Substitutions in a nanobody against a RelE/ParE family toxin

The target is a type II toxin-antitoxin system RelE/ParE family toxin from Halobacteria.

Target sequence: MTEVLLSERARDRLSALEPEVRERIKDALREIDPDRDLSGLSGEDAYKLRVGDYRVIIDWSREDETVYVLTLGHRRNVYDREW

Starting nanobody, numbered sequentially along the chain: EVQLVESGGGVVQPGGSLRLSCAASGFTFRYRVMYWYRQAAGIERELIASITAEGSTYYVDSVKGRFTISRDNSENTMYLQMNSLRAEDTGLYYCARLERNSFDDPNNPSLPYLYWGQGTLVTVSS

Structure prediction before any mutation:
């Protein structure tokens, strides 16, 4: 079973979302299948999970079966690389 | 499996300094918030400092300005630099990792799963 951990930034951003969006993202993370759900980011060691209009940026450890959420945000903010 | 090994304790005079280390293995260290606790005789363990995966730090008031927590993710090691030591800093110092994690449901009992090291003794003799 995959363990999901949130960075400080990810936790803050998640808590600032509307309740319905927040729960949808939490559900997607609870049901995550990293091999199916994650796509690599071009030129990066990070991964992306898509949840509606939102993107969840992830550092993933296959060996620990652990997903580390680096940040998340609306897809319109994908160019904001302040994480 | 999960192992945390503290070192660097010893006997020091008031006003002195010590540097503690916590070597971690059995998990992906760079993802975890790490903690230092201490325990004086006859008292329950108390949190003294923490450091997030991102490097953000917290200190209780009694050590703020005197102690510095740091981590080296490439060496899977956390440190506690202790300066201006006082007799009341005497105790057994533990590093700790929470079993779970910032993706908590308020009803999730993750906090009861703290992993602890064996501790390293600091004695400040006056």

The structures and binding effects described here, however plausible, are computed predictions and have not been measured.

Is R32L predicted to improve on the starting design, our first parent, or to fall behind it? Neither; it performs on par. In CDR1, the binder's R32 forms a salt bridge with target E3 and rests against target L5. Leucine keeps only the L5 contact, and the pose shifts: the binder gains contacts with target Y68 and L70, while its E54 lets go of target S7 and E8. These changes may offset one another. The parent keeps its arginine.

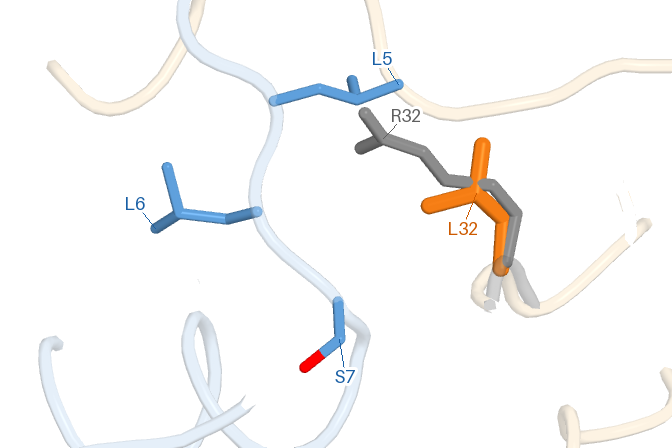
R32L near target L5, L6 and S7, with the old binder laid onto the new pose, the old side chain gray, the new one orange and target residues blue. Dashes in these pictures mark polar contacts in a single prediction; the text goes by what most predictions agree on, which may be fewer bonds.

How would you describe the predicted impact of T52N, E99K and N101F together? Negative, most likely. In the parent, T52 in CDR2 hydrogen-bonds to target E8, while in CDR3, E99 grazes target E3 and N101 lies against target L5. The variant cannot be placed reliably on the target, and no single substitution can be blamed.

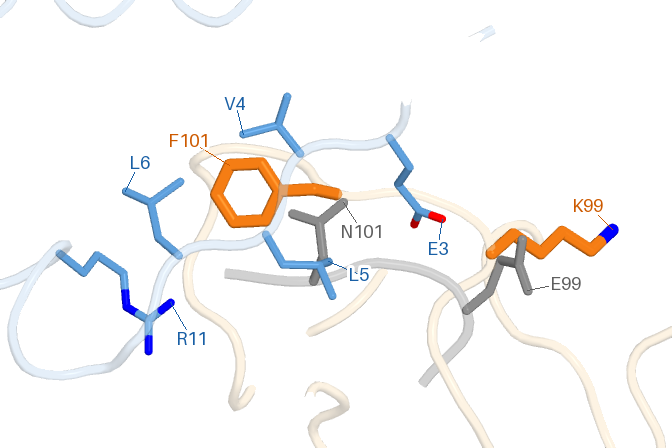
N101F and E99K, with target E3, V4, L5, L6 and R11.

Assume E54I is introduced in CDR2. Is binding predicted to drop? Yes, it is. The binder's E54 lies against target S7 and E8 and hydrogen-bonds to target Y68 and the backbone of E8. Isoleucine removes a negative charge close to E8, which might seem helpful, but its side chain cannot form hydrogen bonds. With no dependable model of the complex, we can only infer that those bonds outweigh the repulsion.

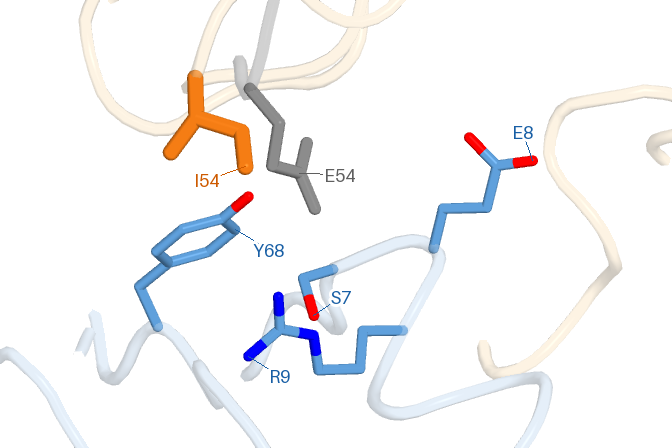
E54I beside target S7, E8, R9 and Y68.

Would Y31K, A53K and E99D be a gain or a loss for binding? A predicted loss. The binder's Y31, in CDR1, hydrogen-bonds to target D59 and covers target S61, T66 and Y68. Its A53, in CDR2, also meets Y68, while E99 is peripheral. Flexible, charged lysines may be poor replacements for a broad ring and a small methyl group, though the variant's pose is uncertain and the effects cannot be separated.

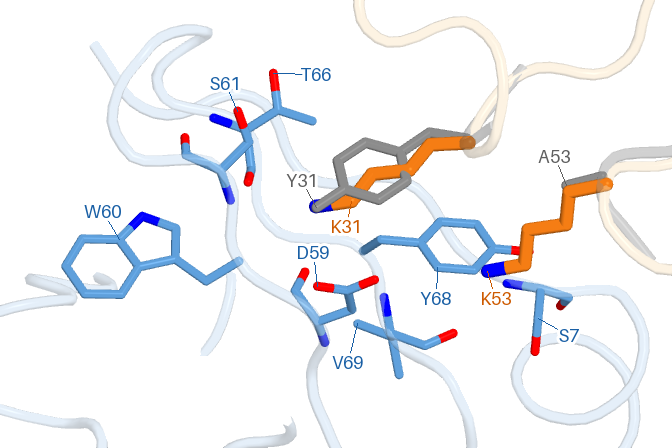
Y31K and A53K near target D59, S61, T66 and Y68, with the variant laid onto the earlier design's pose.

Is the variant with Y31G, T52D and S102Y an improvement or a regression? A predicted regression. Glycine removes the ring at binder position 31, and aspartate puts a negative charge where T52 bonded to target E8. Either could hurt, as could the added bulk at S102, a CDR3 residue with no lasting target contact. No trustworthy pose emerges to help us choose.

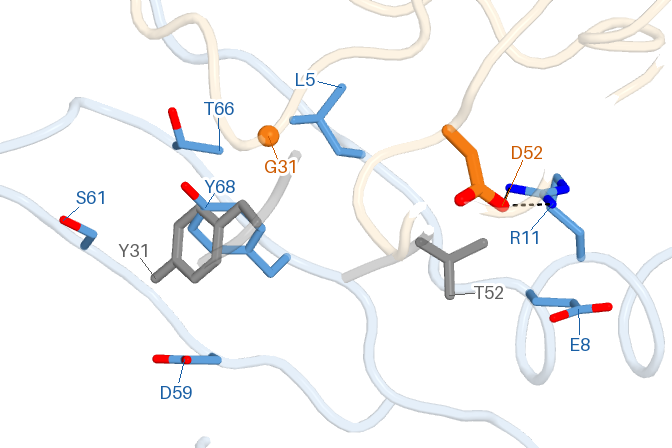
Y31G and T52D, with target residues including E8, D59, T66 and Y68.

What impact would you expect E54D to have on binding? A negative one, most likely. Aspartate keeps the charge but is one methylene shorter, and the variant has no convincing placement. Since isoleucine also does worse, binder position 54 seems to need both a polar tip and enough reach to meet target Y68 and the E8 backbone.

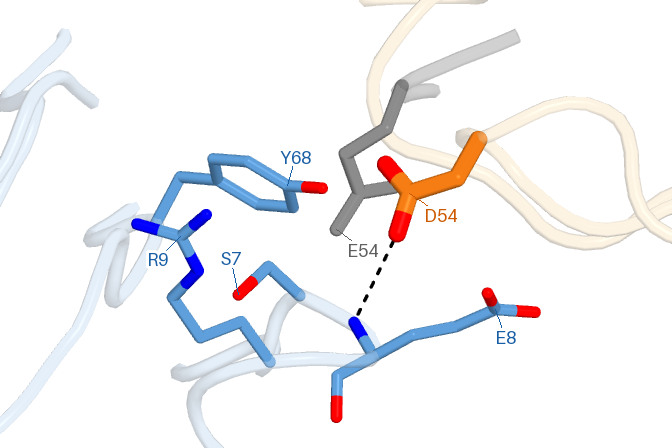
E54D beside target S7, E8, R9 and Y68.

Suppose Y31W is introduced. Is binding predicted to drop? No, it is predicted to rise. Tryptophan gives up the tyrosine's hydrogen bond to target D59, but still lies across target D59, S61, T66 and Y68 and now reaches W60 as well. Elsewhere, the binder's P106 in CDR3 comes against target R11. Broad aromatic coverage appears to be worth more here than the hydroxyl. This variant becomes the parent.

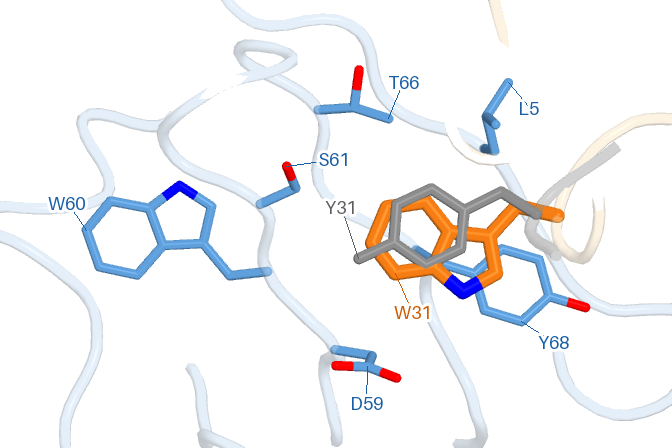
Y31W among target L5, D59, W60, S61, T66 and Y68.

Would E54T, N101L and P106L together be a gain or a loss? A large loss in predicted binding. In the parent, E54 makes its hydrogen bonds, N101 touches target L5 and has a backbone hydrogen bond to target E3, and P106 meets target R11. The new contacts cannot be modelled reliably. Shortening residue 54 fits the earlier losses, but either leucine could contribute.

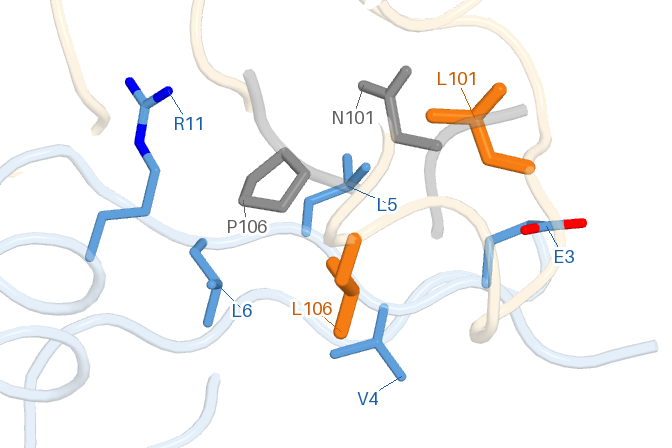
N101L and P106L, with target E3, V4, L5, L6 and R11.

Is P112S an improvement or a regression over the parent? Neither; predicted binding is about the same. This CDR3 position makes no persistent target contact as proline or as serine, which probably explains its tolerance. The binder's F103 picks up target L14, while its N101 loses the backbone bond to target E3. The substitution is not kept.

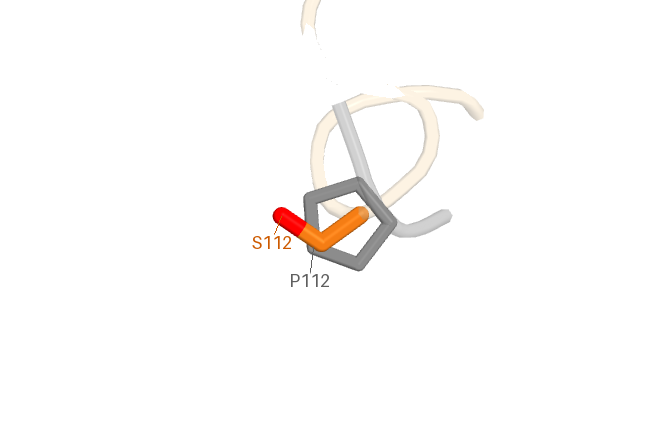
P112S, with no target residue close enough to be drawn.

How would you describe the predicted impact of E99V, N107E and P112S? Negligible, most likely. Of these CDR3 residues, only E99 even brushes the target, at E3, and none of the replacements holds a contact. Changes in charge seem to matter little at these outlying positions, and the parent stays as it is.

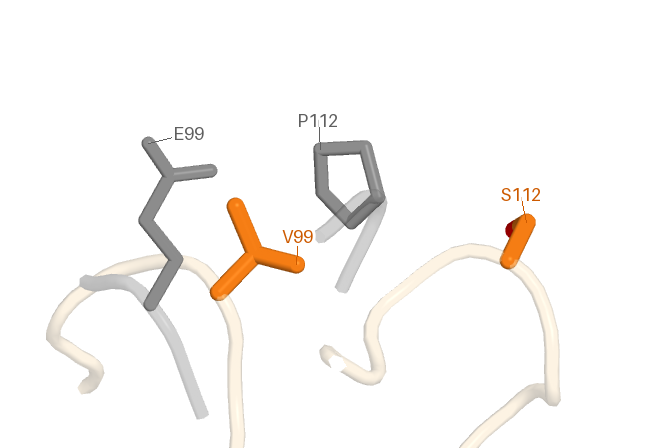
E99V and P112S, with no target residue near enough to show.

Assume F27R, T52W and N107S are introduced. Is binding predicted to drop? No, it is predicted to rise sharply. In CDR1, F27 only grazed target D64, whereas arginine forms salt bridges with target E63 and D64, matching their negative charge. In CDR2, W52 trades threonine's hydrogen bond for broader packing over target S7, E8 and R11. Binder residue 107 still has no stable contact. Meanwhile, the binder's T28 exchanges its hydrogen bonds to target D64 for packing against D64 and T66, and its W31 loses touch with target W60. The contacts suggest R27 and W52 as contributors, though neither is tested alone. All three substitutions pass into the new parent.

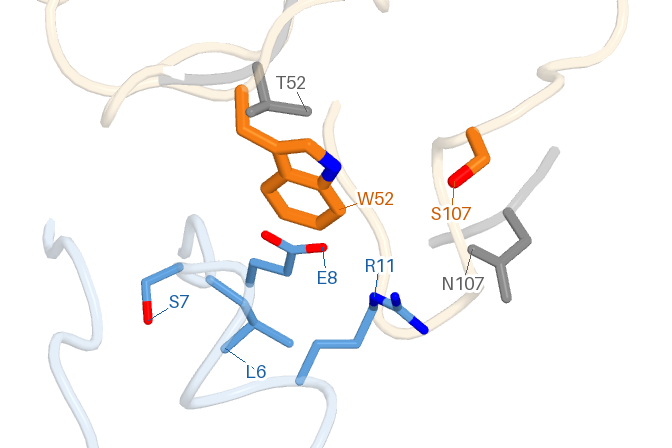
T52W and N107S, with target L6, S7, E8 and R11.

Would R27F, W31Y and R32Y be a gain or a loss? A large predicted loss. Phenylalanine forfeits the salt bridges to target E63 and D64. The binder's Y31 recovers its hydrogen bond to target D59 but lacks tryptophan's contacts with target L5 and S61, and its Y32 replaces the salt bridge to target E3 with a hydrogen bond. Lost charge pairing and reduced packing probably share the blame, and keeping W52 in the binder does not make up for them.

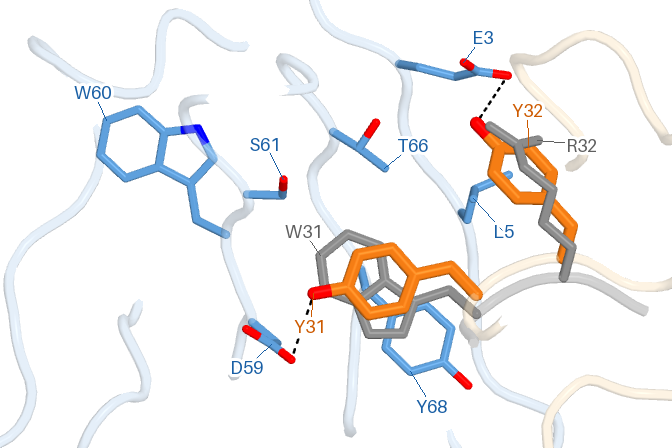
W31Y and R32Y near target E3, L5, D59, S61, T66 and Y68.

Is S102T an improvement or a regression? A large regression in predicted binding. The binder's S102 only skims target L6. Threonine holds no regular contact, and the neighbouring N101 actually gains a hydrogen bond to the backbone of target V4. The contacts do not explain this result. A branched side chain might disturb the shape of CDR3, but that is conjecture.

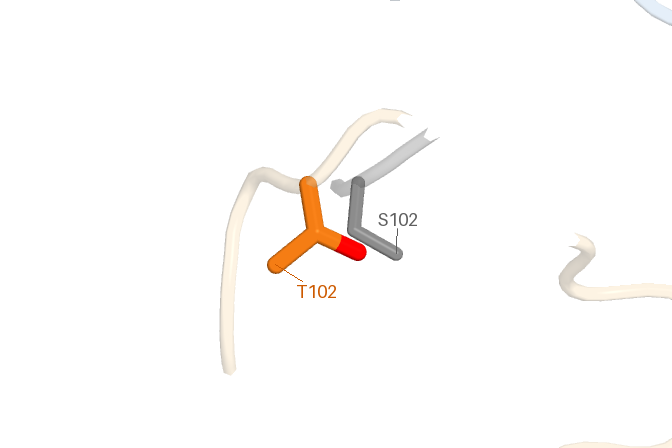
S102T, with no target residue close enough to appear.

What is the predicted impact of W31Y, E54D and E99T? Strongly negative, most likely. The variant shrinks the ring at binder position 31, shortens the glutamate that hydrogen-bonds to target Y68, and alters a glancing contact with target E3. Its pose is unresolved, but earlier single substitutions favor both W31 over tyrosine and E54 over aspartate, making those two changes the likelier causes.

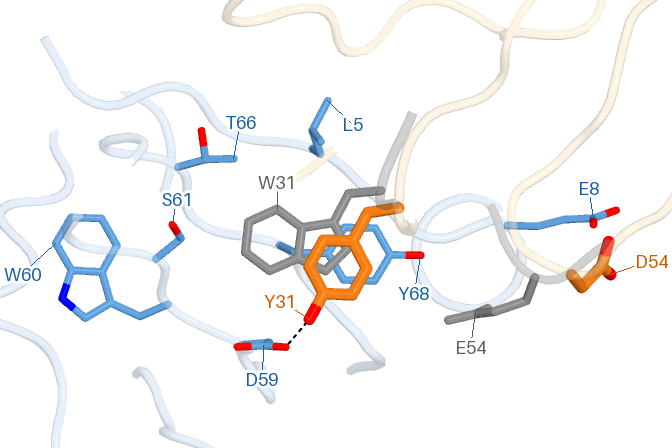
W31Y and E54D, with target residues including E8, D59, T66 and Y68.

Suppose R27K, R32M and A53I are introduced. Is binding predicted to drop? Yes, steeply. Lysine keeps the charge facing target E63 and D64, but lacks arginine's reach and broad hydrogen-bonding group. Methionine cannot form a salt bridge with target E3, and isoleucine adds bulk where alanine just touches target Y68. Leucine was tolerated at binder position 32 earlier, so the other two changes may matter more, though there is no reliable pose to check.

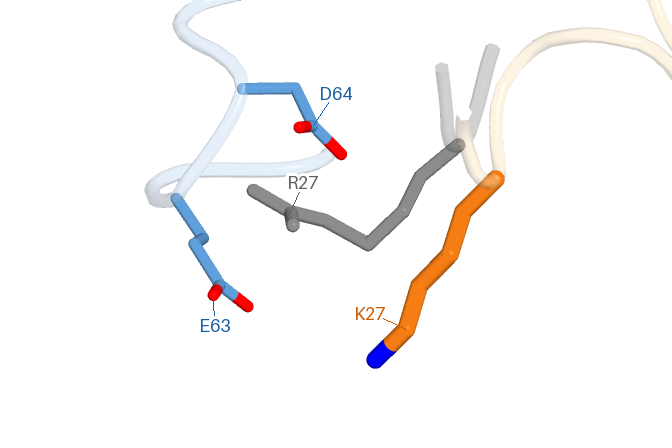
R27K beside target E63 and D64, with the variant laid onto the earlier design's pose.

Would R32Y, S56K and R100N be a gain or a loss? A heavy loss, as predicted. In the parent, R32 pairs with target E3, S56 in CDR2 hydrogen-bonds to target E8, and R100 in CDR3 lightly touches target M1, T2 and E3. The variant removes positive charge near E3, and lysine may be too long for serine's place despite complementing E8. These remain guesses, since the model cannot position the variant with confidence.

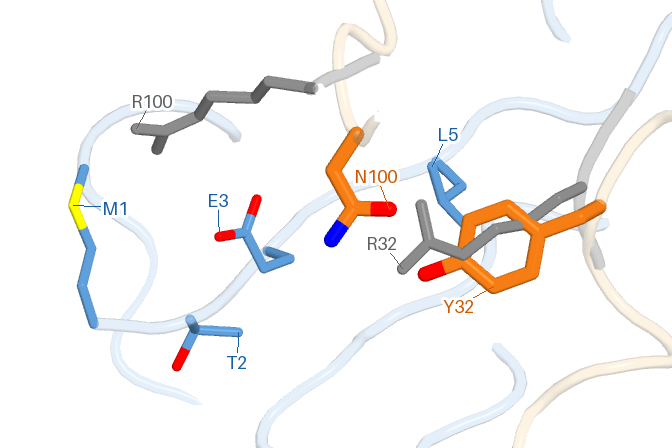
R32Y and R100N near target M1, T2, E3 and L5.

Is the variant with T28H, W31M and S102Y an improvement or a regression? A large predicted regression. Histidine enlarges a binder residue that sits against target D64 and T66, methionine removes the aromatic surface over target D59 and Y68, and tyrosine adds bulk where even threonine was costly. Each could plausibly hurt, and with the bound arrangement uncertain, none can be singled out.

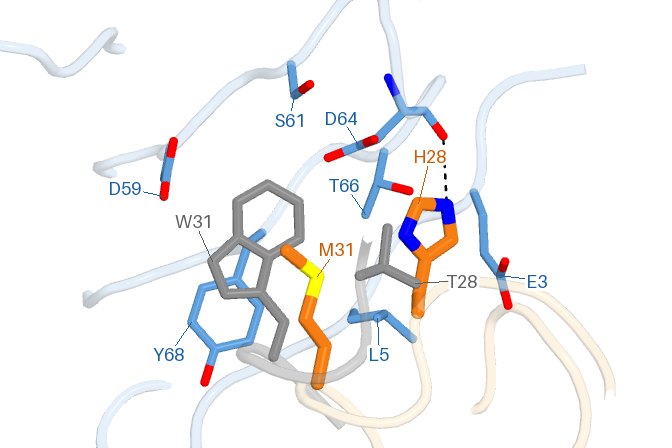
W31M and T28H near target D59, S61, D64, T66 and Y68.

The best design overall carries F27R, Y31W, T52W and N107S. It is predicted to bind far better than the starting nanobody, and its interface is modelled with moderate confidence.

Final sequence: EVQLVESGGGVVQPGGSLRLSCAASGRTFRWRVMYWYRQAAGIERELIASIWAEGSTYYVDSVKGRFTISRDNSENTMYLQMNSLRAEDTGLYYCARLERNSFDDPSNPSLPYLYWGQGTLVTVSS

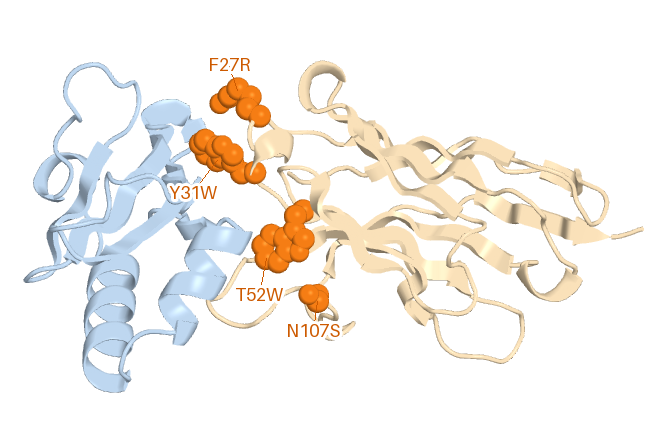
The whole final complex, with the target pale blue, the binder pale orange and the side chains that differ from the start as orange spheres.

What, then, does this target want from a binder? In CDR1, the predictions favor tryptophan at 31, spread across target L5, D59, S61, T66 and Y68, the one gain traced to a single substitution. They also favor, as part of a combination, arginine at 27 facing the acidic target E63 and D64, and tryptophan at 52 covering target S7, E8 and R11. Elsewhere in CDR2, they favor keeping glutamate at 54 to reach target Y68, and the best design retains a small alanine at 53 and a serine at 56 bonded to target E8.

In CDR3, the modelled interface has N101 against target L5, F103 against target L6, K26, L29 and R30, and D105 and P106 against target R11, with D105 forming a salt bridge. The binder's F103 and D105 are never substituted, so their importance rests on contacts alone. Binder positions 99, 107 and 112 appear tolerant, and position 32 accepts leucine in the starting design. The predictions argue against a shorter or hydrophobic residue at 54, a smaller side chain at 31 and added bulk at 102, and even changes as conservative as E54D and S102T carry a predicted cost.